# Designing a nanobody against an Smr domain-containing protein

The target was an Smr domain-containing protein from Oscillospiraceae, and the sequence used may represent just one of its domains.

Target sequence: MKAITRELNLELGRPTADEALRRLEAELEAARHMNTPLLKLIHGYGSSGKGGRIRTASRKYLLAQQEKGRIAAVVPGERFTIFDETTRRALQQYPHLRQDRDLERENMGVTFVFMRRF

The site lay between target Thr81 and Glu106. It included loop residues Ile82 and Phe83, helical residues from Arg88 to Gln99, and a highly charged loop beginning at Asp100.

Starting nanobody: QVQLVESGGGSVQAGGSLRLSCAASGQTSGILLIGWFRQAPGKEREGVAALGFITGKTYYADSVKGRFTVSLDNAKNTVYLQMNSLKPEDTALYYCAAFERRLSGGSLEDLFDYWGQGTQVTVSA

The two are predicted to dock like this:
């Protein structure tokens, strides 16, 4: 049975970056408690003309969480390609990701979060 | 099913050029990437170059950068490997391989699902 990706649309409801980040914090905490292995974040990258504020805040937060050991890996959508080593390992662990619509598309508006080590 | 057929191999002197072709047929709509690999006698198979079908992005091994160019003819579903400034160490059996969206995960050692039979390239000093 393939793992199910938990998809989170951080743009839903047209939030500010701070509101989107608070939602991400809550969802990441829930994922840790529920042992959710994989999240896919939809955050956009520049539709507002302000350089993807939700993307920037979310990715900064995720990198801090990775440094603290609270998440195992972060793959930006632009690195979701078999040319990226982390992506290759993820495809091996989570074969369902082969069918993800963003594979090999360099979608800067998404980020993959892996809660468990490969 | 996808079938891959390589062609264009042969013998050349060092400094020469060859162009390899990888023709894809069958259910090709799911191909995300075509890669070129080579295996010299007594050595492990190594990746040489690759091309993404959706983005057109190309990748090259350091040993071939600047000498080899990979390209795609969409109308023919054919990927080319142009090999210039060939060296004796480029002598190998060259394969093309396809990474396909619809297949589930394969063996631990392979992400590529379909392979051609290979075409020999021999470069003499």

Residues are numbered sequentially along each chain, without an antibody numbering scheme. All structures and binding effects were computed, and none was tested by experiment. A script made each design by replacing binder residues in the best one so far, called the baseline. The first baseline, the starting nanobody, could not be placed reliably on the target.

1. Phe99Asp, in the binder's CDR3 loop, lowered predicted affinity. It exchanged a large aromatic ring for a short, negatively charged side chain. Neither version had a dependable pose, so contacts could not explain the decline, and Phe99 stayed.

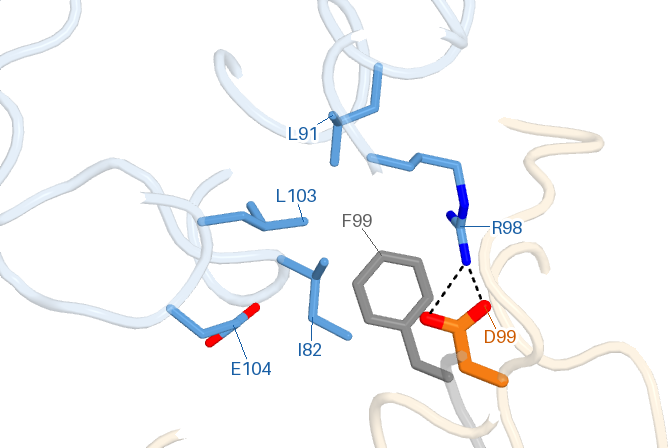
Phe99Asp, with the old side chain in gray, the new one in orange, and target Ile82, Leu91, Arg98, Leu103 and Glu104 in blue. In every panel, a dashed line is a polar contact in that particular model; the text counts only contacts that most of the models share.

2. With Phe99Gln, the modelled interaction also got weaker, and the pose remained uncertain. Glutamine is polar but neutral, which suggested that losing the hydrophobic ring was a cost in itself, whatever the charge of its substitute.

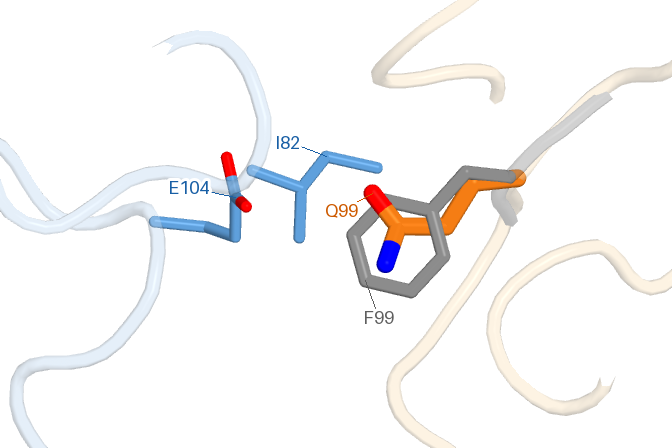
Phe99Gln near target Ile82 and Glu104, with the old binder superimposed on the new pose.

3. Leu33Val, in CDR1, made predicted affinity far higher and became the baseline. The nanobody now adopted a well-defined pose, with Val33 resting against target Ile82, Phe83 and Glu104. Valine is shorter than leucine and branches closer to the backbone, so it may have fitted a space that leucine overfilled.

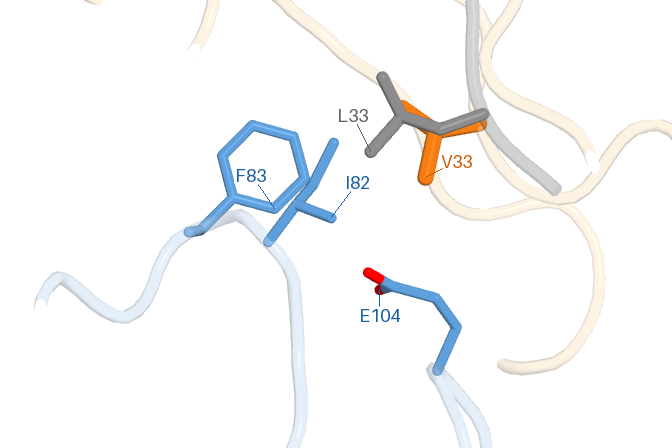
Leu33Val beside target Ile82, Phe83 and Glu104.

4. Phe99Ile was predicted to be very harmful. In the baseline, the ring lay against target Ile82, Arg98 and Leu103, whereas isoleucine left no reliable pose. Hydrophobicity alone seemed insufficient here, perhaps because reaching across these residues took a broad, flat side chain.

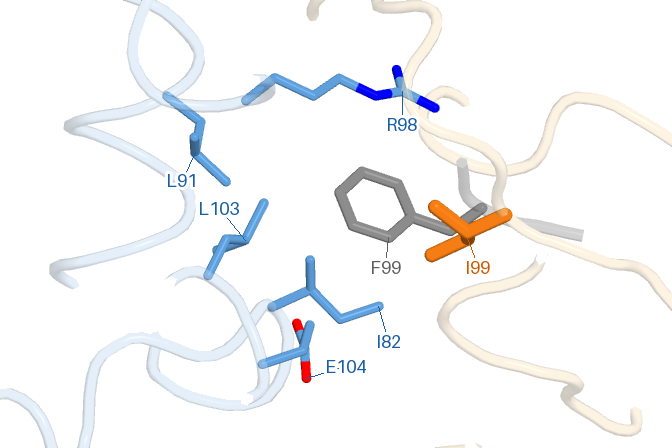
Phe99Ile among target Ile82, Leu91, Arg98, Leu103 and Glu104.

5. Combining Val33Leu with Leu103Pro in CDR3 made the modelled interaction far weaker, and the pose became uncertain. Val33 had been nestled against target Ile82, Phe83 and Glu104, while binder Leu103 had only grazed target Arg98. Undoing design 3 was the likelier cause, although proline could also have distorted the loop.

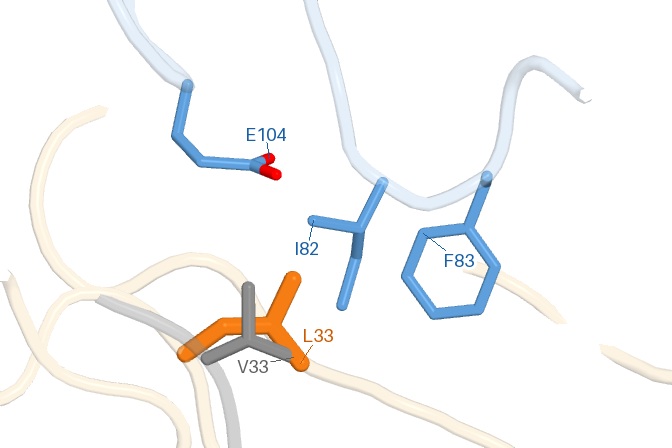
Val33Leu with target Ile82, Phe83 and Glu104.

6. Predicted affinity was much lower after Lys57Glu, in CDR2. Lys57 had formed a salt bridge with target Glu106, and the new design could not be placed with confidence. Reversing the charge probably turned that attraction into repulsion.

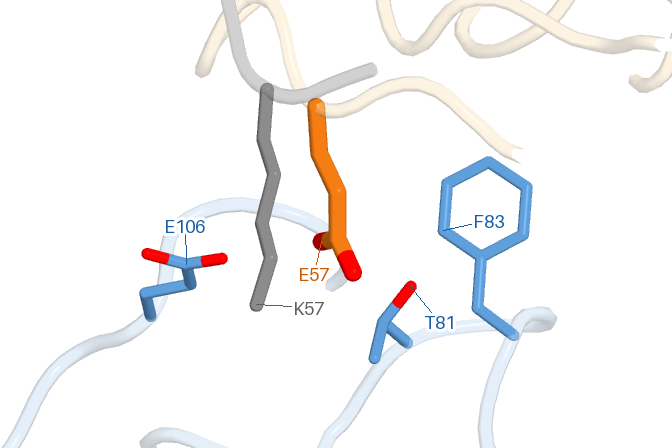
Lys57Glu near target Thr81, Phe83 and Glu106.

7. Leu103Trp was predicted to be harmless, but offered no gain and was not kept. The binder's leucine had brushed target Arg98, while the larger tryptophan leaned on target Pro95. This position apparently had room for bulk without rewarding it.

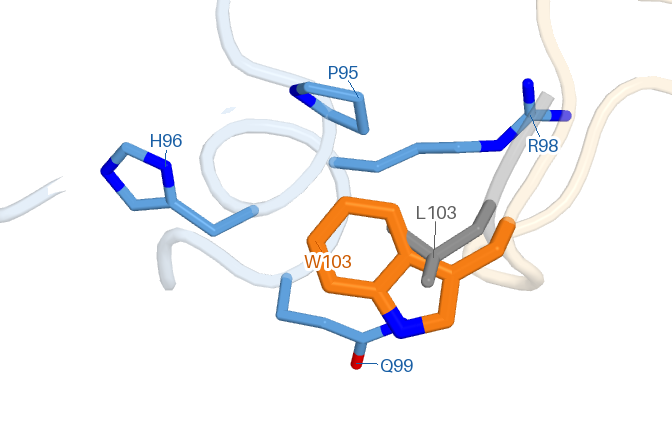
Binder Leu103Trp with target Pro95, His96, Arg98 and Gln99.

8. Leu108Gly and Glu109Asp, both in CDR3, together raised predicted affinity and entered the baseline. Leu108 had contacted target Ile82 and Arg88, but glycine made no lasting contact. Asp109 just reached target Gln92, where Glu109 had lacked a steady partner. Elsewhere, binder Arg101 settled against target Gln99 and hydrogen-bonded to its backbone. The smaller residues may have let the loop sit differently, though neither replacement could be credited alone.

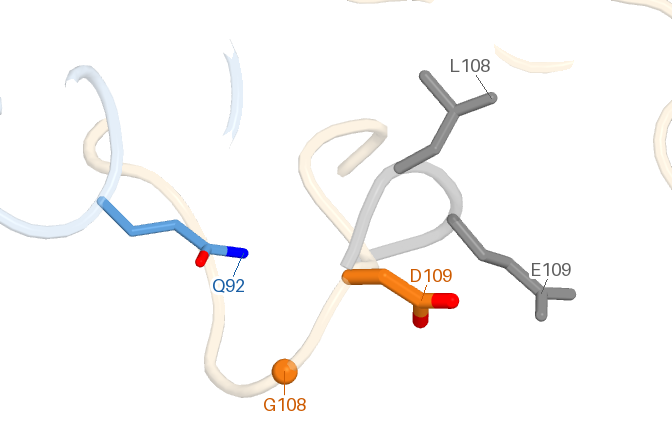
Leu108Gly and Glu109Asp near target Gln92, with the old binder overlaid on the new pose.

9. The modelled interaction got weaker with Thr55Arg in CDR2 and Gly108Phe in CDR3. Arg55 kept threonine's contact with target Arg105 and added packing and a salt bridge with target Glu106. Phe108, like glycine, found no steady partner, and binder Arg101 lost its hydrogen bond to the backbone of target Gln99. Either replacement could have been responsible, and the added salt bridge did not make up the cost.

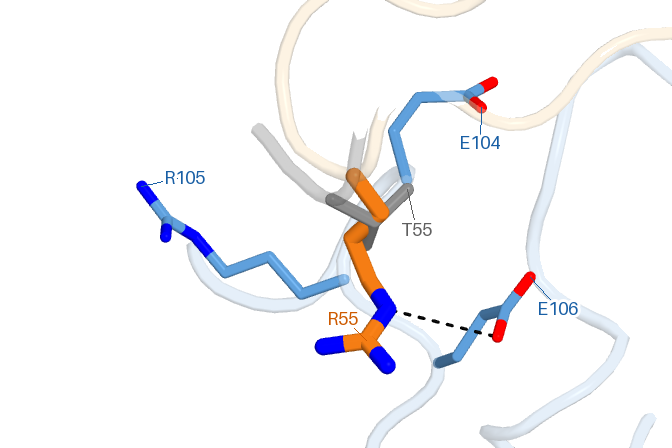
Thr55Arg beside target Glu104, Arg105 and Glu106.

10. Tyr59Phe, in CDR2, left predicted affinity about level. Both rings lay against target Phe83, so the tyrosine hydroxyl appeared dispensable. Binder Leu111 picked up a contact with target Gln92 without evident benefit, and the baseline kept tyrosine.

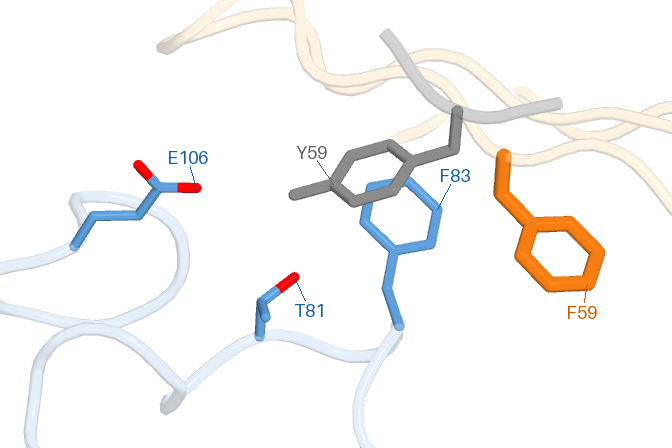
Tyr59Phe with target Thr81, Phe83 and Glu106.

11. Asp109Arg made little difference to the modelled interaction and was not adopted. Either side chain only skimmed target Gln92, which probably explained why reversing this charge was tolerated. Binder Arg101 again lost its bond to the backbone of target Gln99, suggesting that this loss alone had not caused the decline in design 9.

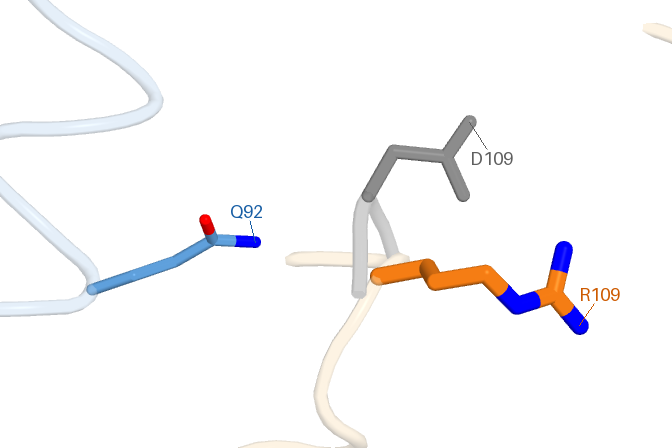
Asp109Arg near target Gln92.

12. Leu32Ile in CDR1, paired with Lys57Phe, sharply lowered predicted affinity and left no trustworthy pose. Leu32 had packed against target Leu103 and Glu104, and Lys57 had paired with target Glu106. Phenylalanine cannot form that salt bridge, so the result echoed design 6, but isoleucine's different branching may also have contributed.

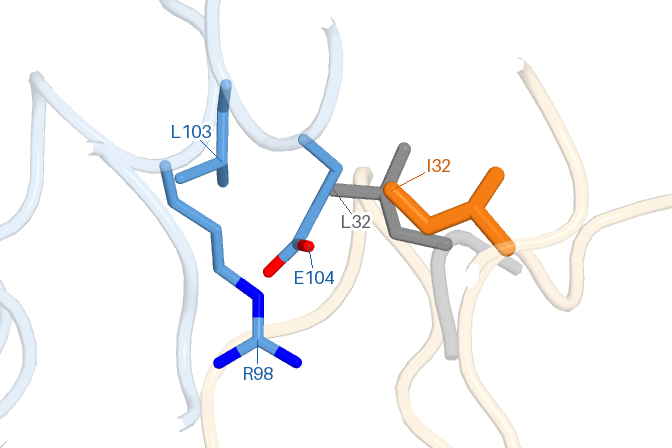
Leu32Ile beside target Arg98, Leu103 and Glu104.

13. Gly108Asn was predicted to be neutral, so glycine stayed. The position gained a backbone hydrogen bond with target Gln92, having had no stable contact before. Such a bond can bring little net benefit when it merely replaces bonds to water.

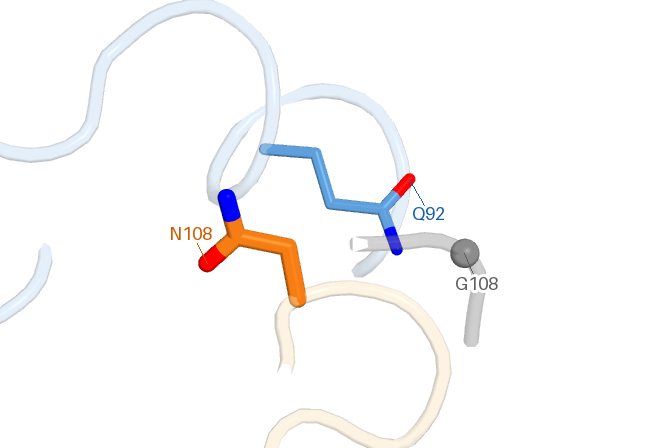
Gly108Asn and target Gln92, with the old binder aligned to the new pose.

14. Predicted affinity hardly moved with Gly105Leu, in CDR3, and the baseline stood. Neither residue engaged the target consistently, so the added hydrophobic surface presumably went unused. The bond from binder Arg101 to the backbone of target Gln99 disappeared, again without apparent cost.

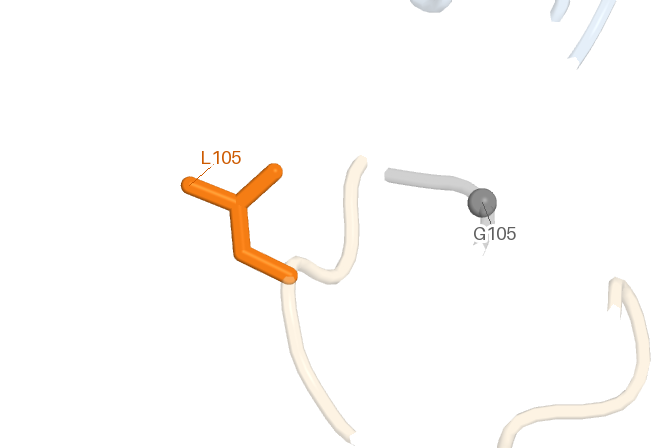
Gly105Leu, with no target residue near enough to be drawn.

15. Glu100Thr, in CDR3, made the modelled interaction stronger and was carried forward. Both residues formed a backbone hydrogen bond with target Arg98, but their neighbours' contacts changed. Binder Phe99 gained packing against target Glu104, and binder Leu103 against target His96 and Gln99. Binder Arg101 gave up its packing on target Gln99 and its bond to that residue's backbone. The short, uncharged threonine may therefore have helped indirectly, by adjusting how the loop lay.

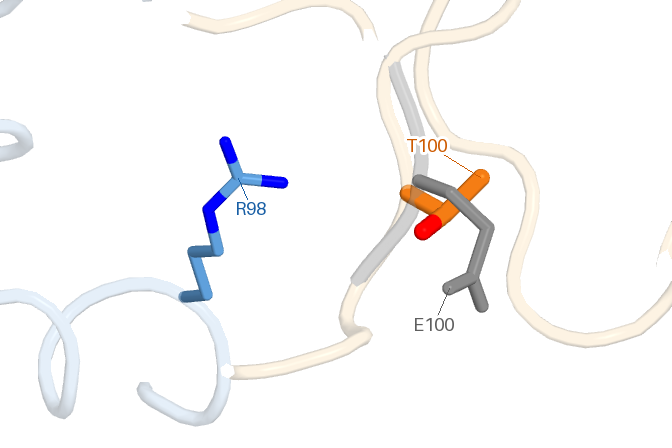
Glu100Thr next to target Arg98.

16. With Tyr59Trp, predicted affinity was essentially unchanged, and tyrosine was retained. Tryptophan preserved the contact with target Phe83, which binder Lys57 now also touched. Together with design 10, this suggested that all three aromatic side chains served about equally well.

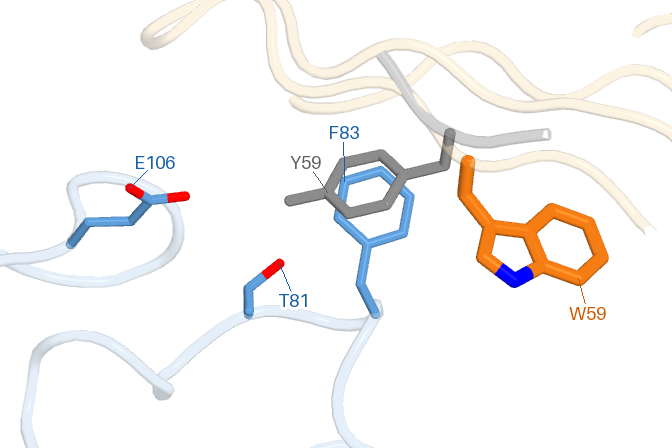
Tyr59Trp with target Thr81, Phe83 and Glu106.

17. The CDR3 pair Thr100Tyr and Asp110Asn was predicted to be severely harmful. Tyr100 kept the backbone hydrogen bond with target Arg98, but Asn110 lost aspartate's light contacts with target Gln92 and Arg98. Binder Phe99 came away from target Leu91, and binder Arg101 lost its bonds to the backbone of target Arg98 and Asp100. Tyrosine's bulk or the missing negative charge could have unsettled the loop, but their effects were not separated.

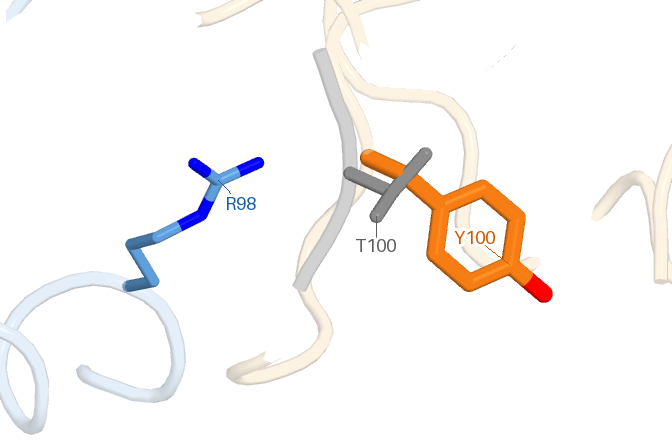
Thr100Tyr next to target Arg98.

18. Phe99Leu lowered predicted affinity. In this baseline the ring spanned target Ile82, Leu91, Arg98, Leu103 and Glu104, of which leucine reached only Ile82 and Glu104. Like the aspartate, glutamine and isoleucine variants, it seemed to lack the size and shape to fill this spot.

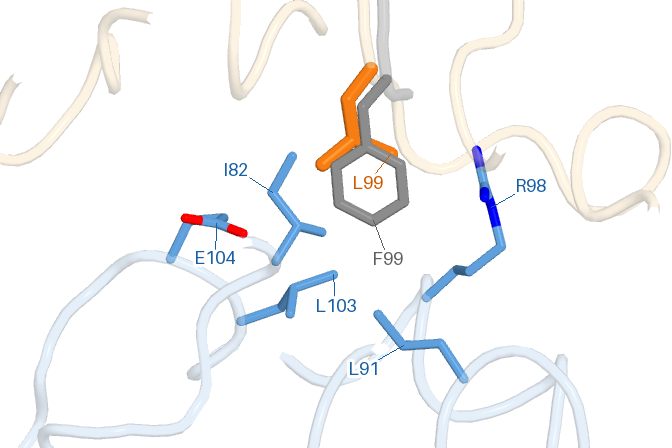
Phe99Leu among target Ile82, Leu91, Arg98, Leu103 and Glu104.

Design 15 was the best overall, carrying Leu33Val, Glu100Thr, Leu108Gly and Glu109Asp. Its predicted affinity was far higher than that of the starting nanobody, and its interface was modelled with confidence.

Final nanobody: QVQLVESGGGSVQAGGSLRLSCAASGQTSGILVIGWFRQAPGKEREGVAALGFITGKTYYADSVKGRFTVSLDNAKNTVYLQMNSLKPEDTALYYCAAFTRRLSGGSGDDLFDYWGQGTQVTVSA

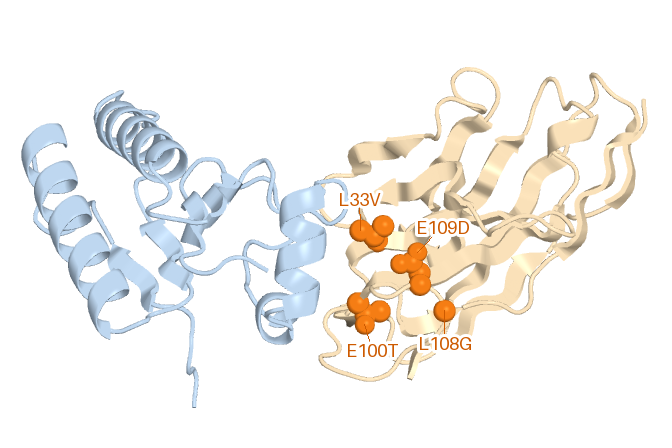
The whole final complex, with the target in pale blue, the binder in pale orange and the side chains that differ from the start as orange spheres.

Against this target, the predictions favored a closely fitted hydrophobic centre: a compact valine at binder position 33 against target Ile82 and Phe83, and a phenylalanine at 99 reaching from target Ile82 to Arg98 and Leu103. They also favored lysine at binder position 57, opposite target Glu106, and accepted any of the aromatic rings tried at 59 beside target Phe83. Binder Leu32 added packing against target Leu103 and Glu104, though it was never replaced alone.

In CDR3, the favored arrangement surrounded target Arg98 with backbone hydrogen bonds from binder Thr100, Arg102 and Leu111, plus a salt bridge from binder Asp113. Threonine was the preferred residue at binder position 100, while 103, 105, 108 and 109 each tolerated a single replacement without gain. The predictions argued against leucine at 33, a smaller or polar residue at 99 and a negative charge at 57, as well as the pairs Thr55Arg with Gly108Phe, Leu32Ile with Lys57Phe, and Thr100Tyr with Asp110Asn.